Side-chain preferences of an antibody Fv modelled against a RelE/ParE family toxin

An aspartate in an acidic loop marks the site on the target, a bacterial RelE/ParE family toxin from a type II toxin-antitoxin system. The binder is an antibody Fv, numbered sequentially along each chain. All structures and outcomes here come from computation, and none reflects a measured affinity.

Target sequence: MARIELAAAAVEDLVRLIAVLSLSDDTTDRVRRSIQPLADLPRLGPELHGRWAPLRFLLGPWRWMLILYTYEEDVDHVVIITIQDARSSGAALLASG

Starting design: VH: QVQLVQSGAEVKKPGASVKVSCKASGYNFTSRSIHWVRQAPGQGLEWMGRIRPYDGETKYAPRLQDRVTMTRDTSTSTVYMELSSLRSEDTAVYYCARPDKHGLKYWGQGTTVTVSS VL: DVVMTQSPLSLPVTLGQPASISCKSSQSLEGFIGPSSLNWFQQRPGQSPRRLIYEASNRDSGVPDRFSGSGSGTDFTLKISRVEAEDVGVYYCMQFMFLTATFGQGTRLEIK

Structure prediction before any mutation:
């Protein structure tokens, strides 16, 4: 079962999204539950191509929440790199890359 | 059983380079990273970096990244650590170590590198 | 950068008495999913390090039950319930997060 970590940038992203979008107090718990399947299936998310390879992604508890991660199979770790709003211009750059 | 066997002791002059080998056995060599840790005489353990043998990807400690190079040879199940521009403070025992999922579990016997003028 | 700080750095102990070593990290070692990524190592004189404890509190295979680990987050403790002569050496805590490792300074355990 893989260990799952949030990189500093992903923590910052989540804090920003909660504040900007006035998300509920349980948002972090919802995110935790939505990525729990990565513990058993770390390759579940499709692999991105281009400048974002080899990042993978999942949608979070809402269809607009894009969660980008890497899987380091040598130590069985999942690292959440960034969390983006799929409706924003920053997310459009991730999807195009 | 997992075993890491390192090359023998080295004596070097300042400004030279050293290349230490670590031969792995007892597991699928490409399935786990190999980390390097050094220990100066009377001092603590210092993480130097790691290499992923599958594709050769590396990550180095920022303090050493300009001088350290890690490579591997999958045909011999061997990783190498090369440290260039040696200084007296690089005198240390150099260990290779392989993690399990929790941390550094298996360690080589250590290789003493002495840098003296 | 995760900084690991051990105390004490030198620990003289009478045979048969307990010993306790503290390790503090500059940031939480708990996984977003997963327990604290904290290992303890023993290094006997002239030997490679040997892992004693993983995930803060789990003894590795073959480690005597007089060794125990506790703590979470940023504060961790290694205890030896009854020190034996073979326990002489240096003890290190280590974090293993973000595909890297960071060691504490080490605690030298000596028999007085």
């Amino acid at each position: 079962m893989a260990r799952i970590e949030l990189a500093a940038a992903a923590v910052e992203d989540l804090v920003r999204l909660i504040a900007v979008l006035s998300l509920s107090d349980d948002t972090t718990d919802r995110v935790r539950r939505s990525i729990q399947p990565l513990a058993d299936l770390p390759r579940l998310g499709p692999e991105l191509h281009g400048r974002w390879a080899p990042l993978r992604f999942l949608l979070g508890p809402w269809r607009w929440m894009l969660i980008l991660y890497t899987y380091e199979e040598d130590v069985d770790h999942v690292v959440i790199i960034t969390i983006q709003d799929a409706r924003s211009s920053g997310a459009a750059l991730l999807a195009s890359g | 059983q997992v075993q890491l066997v390192q090359s023998g002791a080295e004596v070097k002059k300042p400004g030279a380079s050293v290349k230490v080998s670590c031969k792995a056995s007892g597991y699928n060599f490409t399935s786990r990273s190999i980390h390097w840790v050094r220990q100066a005489p009377g001092q603590g353990l210092e993480w130097m970096g790691r290499i992923r043998p599958y594709d050769g990807e590396t990550k180095y400690a920022p303090r050493l990244q300009d001088r350290v190079t890690m490579t591997r040879d999958t045909s011999t199940s061997t990783v190498y650590m090369e440290l260039s521009s040696l200084r007296s403070e690089d005198t240390a025992v150099y260990y290779c170590a392989r993690p399990d999922k929790h941390g550094l579990k298996y360690w080589g016997q250590g290789t003493t590198v002495t840098v003296s003028s | 950068d995760v900084v690991m700080t051990q105390s004490p750095l030198s620990l003289p102990v009478t045979l048969g008495q307990p010993a306790s070593i503290s390790c503090k990290s500059s940031q939480s070692l708990e996984g977003f999913i997963g327990p604290s990524s904290l290992n303890w190592f023993q290094q006997r004189p002239g030997q490679s390090p040997r892992r004693l404890i993983y995930e803060a509190s789990n003894r590795d295979s073959g480690v005597p039950d007089r060794f125990s680990g506790s703590g979470s987050g940023t504060d961790f403790t290694l205890k030896i319930s009854r020190v034996e002569a073979e326990d002489v050496g240096v003890y290190y805590c280590m974090q293993f997060m973000f595909l890297t490792a960071t060691f504490g300074q080490g605690t030298r355990l000596e028999i007085k």

In the starting model, that aspartate, Asp74, forms hydrogen bonds with heavy-chain Arg32 and Ser33, while target Glu72 makes a salt bridge with heavy-chain Arg52. Light-chain Phe32 and Ile33 pair with the backbone of target Ile4 and rest against a neighbouring helix. Each step is compared with the parent sequence, meaning the best design up to that point.

The first step is heavy-chain P99V in CDR-H3, where the proline only grazes target Val75. Predicted affinity rises, and the substitution is carried forward. The new valine packs against Val75, suggesting that its branched side chain covers this nonpolar spot in the acidic loop better than the proline ring does.

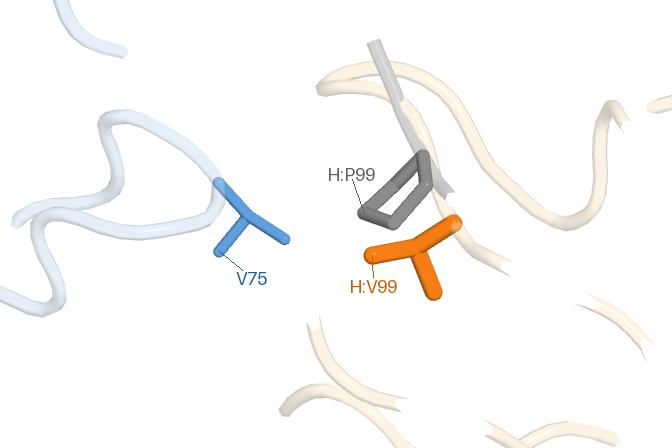
Heavy-chain P99V is shown beside target Val75, with the old side chain in gray, the new one in orange and the target in blue. Throughout, dashed lines are the polar contacts of just the one model drawn; the discussion ignores those that don't recur across predictions.

Light-chain F98L alters a CDR-L3 phenylalanine that contacts target Glu5, Leu6, Ala7 and Val79 and bonds to Glu5 through its backbone. The variant is a far better predicted binder and becomes the parent sequence. Leucine keeps the Glu5 and Ala7 interactions. Elsewhere, heavy-chain Lys101 gains a salt bridge with target Asp76 and a hydrogen bond to the Met1 backbone, and light-chain Phe96 reaches target His77. The smaller side chain probably lets the surrounding loops settle closer.

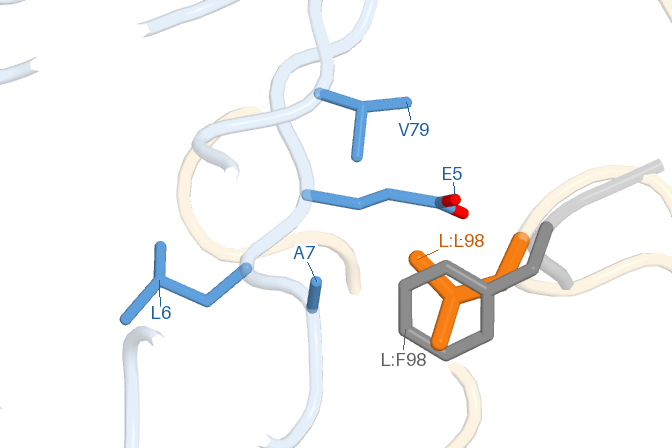
Light-chain F98L is shown with target Glu5, Leu6, Ala7 and Val79.

In CDR-H1, heavy-chain R32Y replaces an arginine that lies against target Asp74 and hydrogen-bonds to its backbone. Predicted affinity is essentially unchanged, so the parent sequence stays. Tyrosine preserves the packing without the bond, and heavy-chain Lys101 loses its hydrogen bonds to target Met1 and His77. These bonds appear dispensable in this setting.

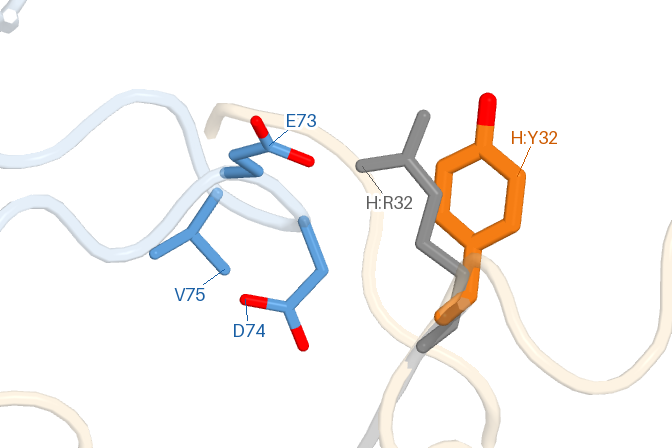
Heavy-chain R32Y appears beside target Glu73, Asp74 and Val75.

Heavy-chain K101E reverses a charge in CDR-H3. The lysine touches target Val75, pairs with Asp76 and forms hydrogen bonds with Met1 and His77. This variant is expected to be a weaker binder and is set aside. Glutamate retains the Val75 contact and the backbone bond to His77 but leaves Met1 and Asp76. Repulsion between the new carboxylate and the acidic loop is a likely cause.

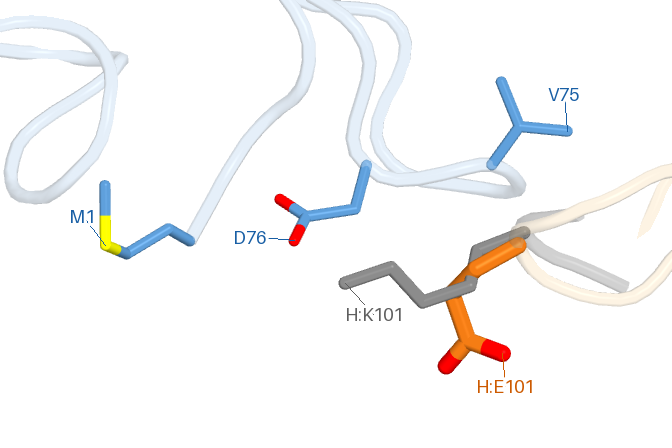
Heavy-chain K101E is drawn with target Met1, Val75 and Asp76.

The next step, heavy-chain R32N, puts a short amide in place of the arginine bonded to target Asp74. Predicted affinity holds about level, and arginine is retained. Asparagine still touches Asp74, while heavy-chain Lys101 loses its Met1 bond, Val75 packing and Asp76 salt bridge. New contacts, between heavy-chain Val99 and target Asp74 and between light-chain Pro35 and target Arg3, may compensate.

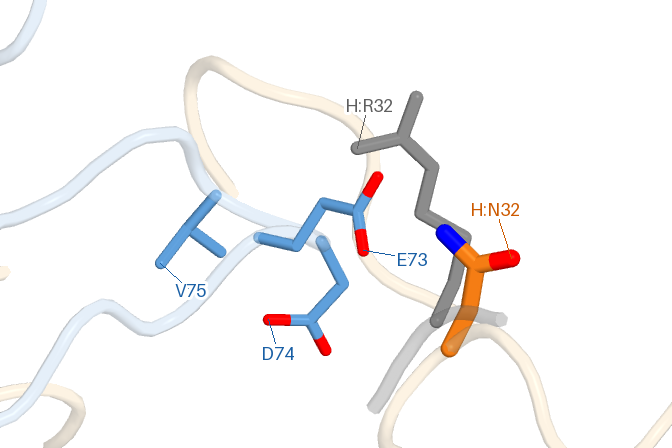
Heavy-chain R32N is shown near target Glu73, Asp74 and Val75.

Light-chain L98T exchanges the leucine resting on target Glu5 and Ala7 for a smaller, polar residue. Predicted affinity falls, and leucine stays. Threonine contacts target Glu72 and His77 instead, the backbone bond to Glu5 disappears, and light-chain Leu99 leaves target Val75. Since leucine outperforms both phenylalanine and threonine, the position seems to suit a nonpolar side chain of intermediate size.

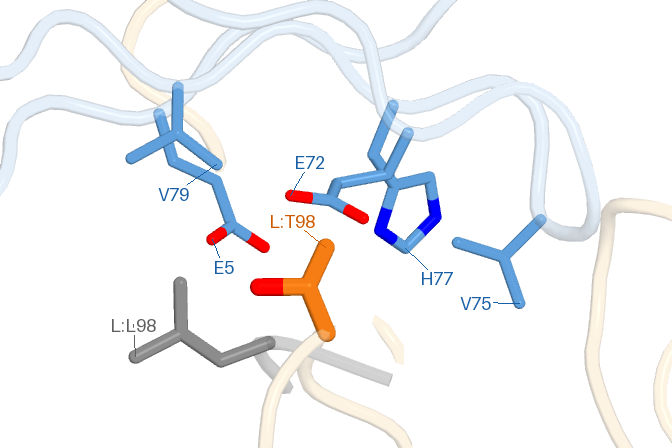
Light-chain L98T is shown with target Glu5, Glu72, Val75, His77 and Val79, with the old binder laid onto the new pose.

Heavy-chain K101Y introduces an aromatic ring where lysine spans target Met1, Val75, Asp76 and His77. The result is a much poorer predicted binder, which is not kept. Tyrosine lies along target Asp74, Val75 and Asp76 without any of the lysine's polar bonds. Light-chain Phe96 and Leu98 also lose target His77 and Ala7, respectively, so the ring may disturb the seating of both chains.

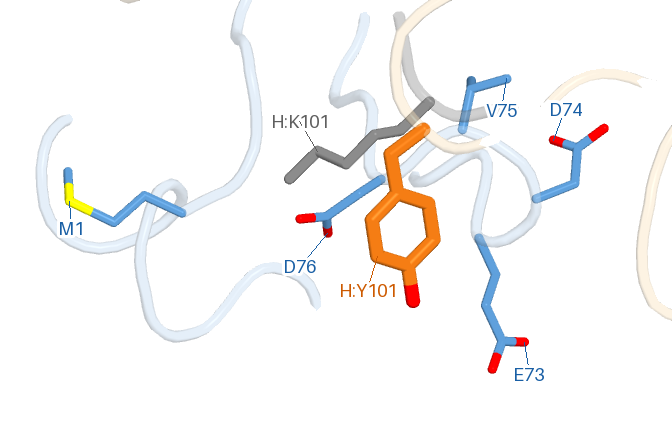
Heavy-chain K101Y appears with target Met1 and Glu73 through Asp76.

In CDR-L1, light-chain G31E adds a side chain to a glycine that only brushes target Arg3 and Ile4. Predicted affinity falls sharply, and glycine remains. The complex cannot be modelled reliably, so no new contacts can be assigned. The loop may need the small size or backbone freedom of glycine.

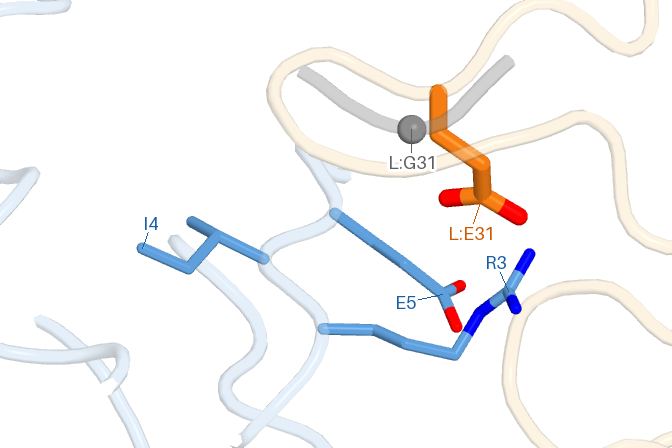
Light-chain G31E is drawn beside target Arg3, Ile4 and Glu5.

Light-chain F32W enlarges the CDR-L1 ring that sits among target Leu6, Thr28, Val31, Arg32 and Ile35. The variant is expected to be a much weaker binder and is dropped. Tryptophan keeps the backbone bonds and most of the packing but loses Thr28, while light-chain Ile33 comes away from target Arg32 and Ile35. The space between strand and helix probably cannot take the larger ring without displacing its neighbour.

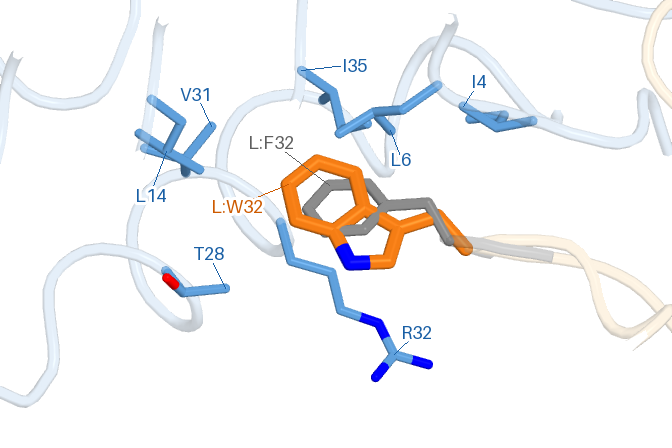
Light-chain F32W is shown among target Ile4, Leu6, Leu14, Thr28, Val31, Arg32 and Ile35.

Heavy-chain D100L replaces a CDR-H3 aspartate that has only marginal contact with target Val75. A large fall in predicted affinity follows, leaving the parent sequence in place. Leucine finds no stable partner on the target. Heavy-chain His102 gains contact with target His77, but heavy-chain Arg32 loses its Asp74 bond and Lys101 loses Met1 and Val75. The aspartate may act indirectly by shaping its own loop.

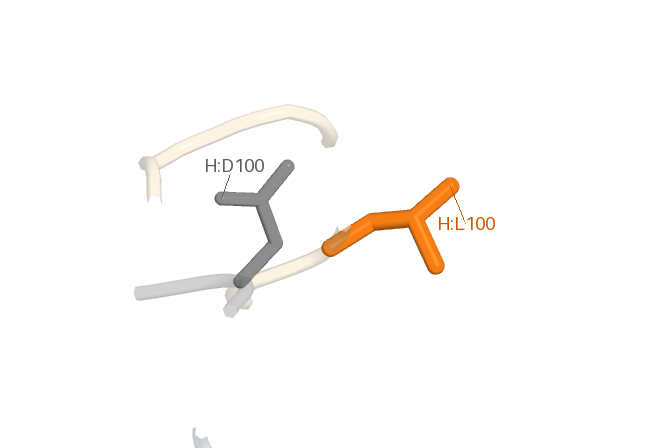
Heavy-chain D100L is shown with no target residue close enough to draw.

Heavy-chain S31Q lengthens a CDR-H1 residue at the fringe of target Asp74. The variant is a comparable predicted binder, and serine is kept. Glutamine stays just as peripheral, which probably explains the tolerance. The bond from heavy-chain Lys101 to target Met1 again disappears without evident cost.

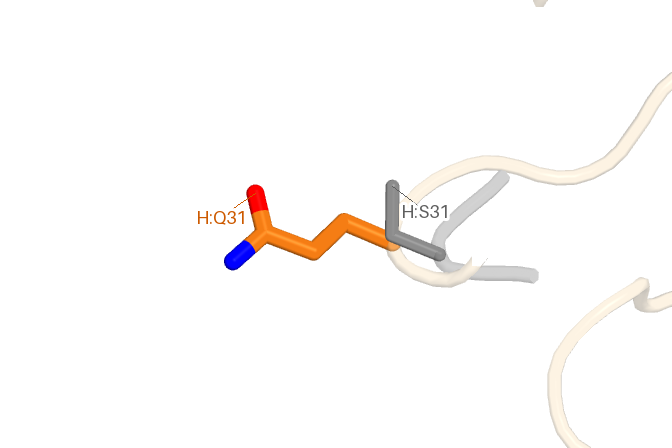
Heavy-chain S31Q appears with no target residue within drawing range.

Light-chain L29Y changes a CDR-L1 leucine whose backbone hydrogen-bonds to target Arg3. Predicted affinity falls steeply, and the substitution is discarded. Tyrosine bonds to the backbone of target Leu6 instead. Light-chain Met97 loses target Glu5, and heavy-chain Lys101 loses its bonds to target Met1 and His77. Accommodating the ring seems to shift the Fv on the target strand.

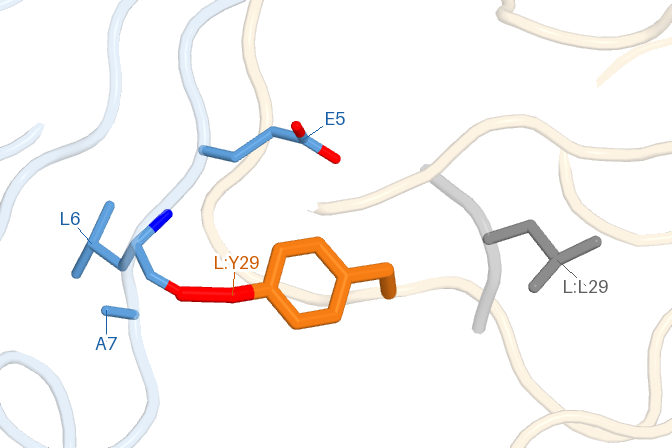
Light-chain L29Y is drawn with target Glu5, Leu6 and Ala7.

Light-chain F32R places a charge where phenylalanine meets target Leu6 and the helix face from Thr28 to Ile35. This is a far poorer predicted binder, so phenylalanine stays. No dependable arrangement of the complex emerges. Burying a guanidinium group among largely nonpolar side chains would be costly, although there are no contacts to confirm that explanation.

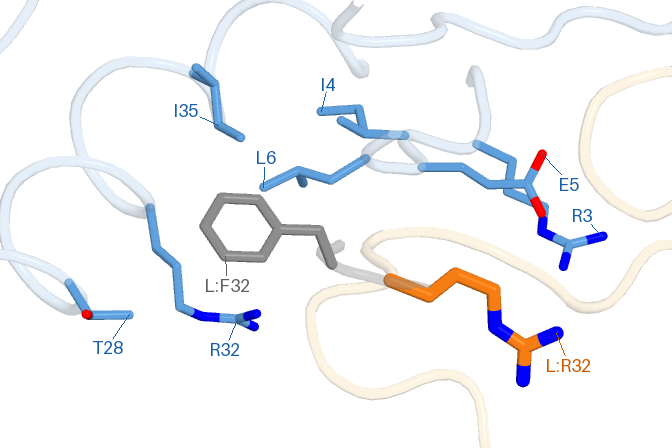
Light-chain F32R is shown with target Arg3 through Leu6, Thr28, Arg32 and Ile35.

At the adjacent position, light-chain I33Y replaces an isoleucine lodged against target Ile4, Arg32, Ile35 and Gln36. The variant is expected to be a far weaker binder and is not carried forward. Tyrosine keeps the packing and backbone bond with Ile4 but trades the other contacts for target Met1 and Ala39. The ring is probably too long for the place isoleucine occupies on the helix.

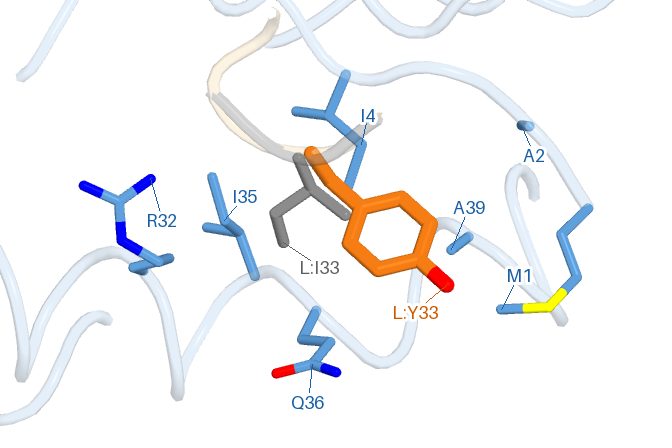
Light-chain I33Y appears among target residues including Met1, Ile4, Arg32, Ile35, Gln36 and Ala39.

Heavy-chain D100E keeps the charge of the aspartate that skims target Val75 and adds a methylene group. Predicted affinity falls by a wide margin, and aspartate is retained. Glutamate makes no consistent target contact. Heavy-chain Arg32 and Ser33 lose hydrogen bonding to target Asp74, although heavy-chain Arg52 now touches it. Together with the leucine result, this suggests that the loop depends on the geometry of aspartate and that charge alone is insufficient.

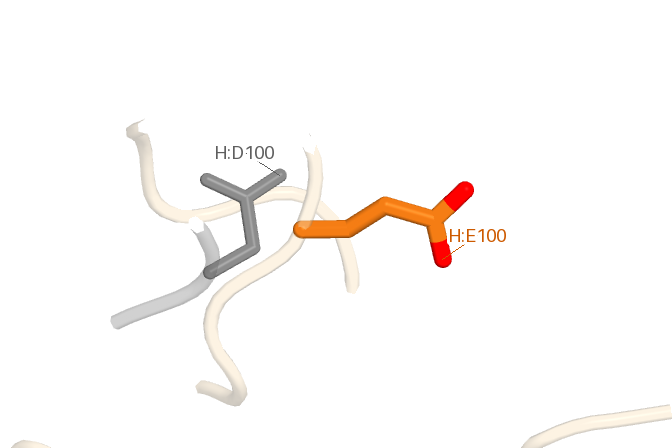
Heavy-chain D100E is shown without target residues, as none lies near enough.

Light-chain I33K puts a flexible, charged side chain where isoleucine contacts target Ile4, Arg32, Ile35 and Gln36. The outcome is a much poorer predicted binder, and the parent sequence stands. Like tyrosine, lysine holds on to Ile4 and reaches target Ala39 while losing the original helix contacts. Both results point to a need for a compact hydrophobic side chain.

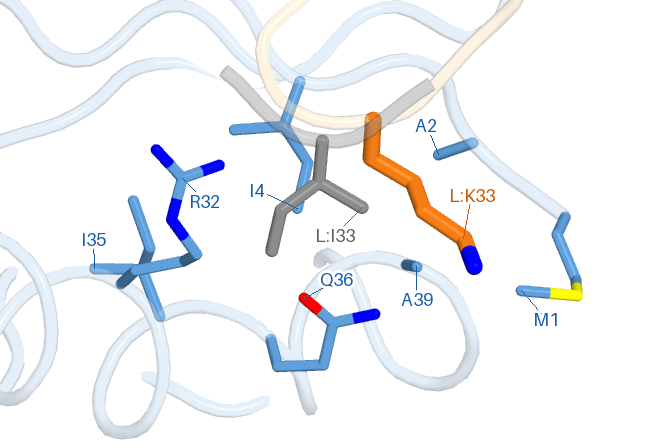
Light-chain I33K is drawn with target residues including Met1, Ile4, Arg32, Ile35, Gln36 and Ala39.

The best design overall is P99V/F98L, with the first substitution in the heavy chain and the second in the light chain. It is a far better predicted binder than the starting design, and its interface is modelled with confidence.

Final design: VH: QVQLVQSGAEVKKPGASVKVSCKASGYNFTSRSIHWVRQAPGQGLEWMGRIRPYDGETKYAPRLQDRVTMTRDTSTSTVYMELSSLRSEDTAVYYCARVDKHGLKYWGQGTTVTVSS VL: DVVMTQSPLSLPVTLGQPASISCKSSQSLEGFIGPSSLNWFQQRPGQSPRRLIYEASNRDSGVPDRFSGSGSGTDFTLKISRVEAEDVGVYYCMQFMLLTATFGQGTRLEIK

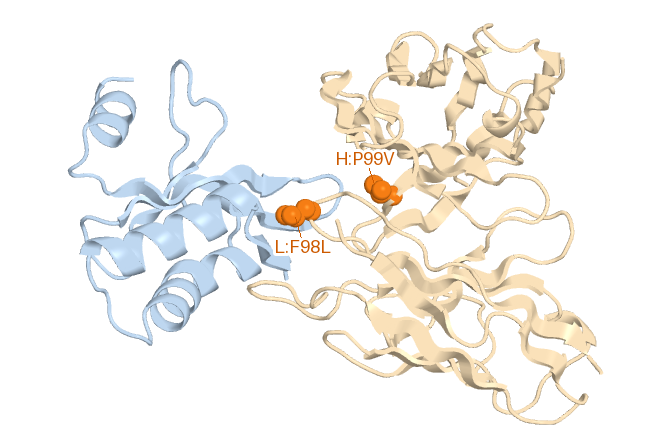
The whole final complex is shown with the target in pale blue, the binder in pale orange and the side chains that differ from the start as orange spheres.

The predictions favor a binder that engages both the target's strand-and-helix surface and its acidic loop. On the former, light-chain Phe32 and Ile33 combine backbone pairing with closely fitted nonpolar side chains, supported by Leu29 and Gly31 of the same loop. Light-chain position 98 does best with a medium-sized aliphatic residue against target Glu5 and Ala7. At the acidic loop, the models favor a small branched hydrophobe at heavy-chain 99 to cover target Val75, aspartate at 100 and lysine at 101. Heavy-chain Ser33 and Arg52 also supply polar contacts there, although no substitution tests them.

Heavy-chain positions 31 and 32 tolerate the replacements tried but gain nothing from them. The predictions argue against added bulk or charge at the tested CDR-L1 positions, an acidic or aromatic residue at heavy-chain 101, and treating light-chain Gly31 or heavy-chain Asp100 as free to vary because they make so little contact with the target.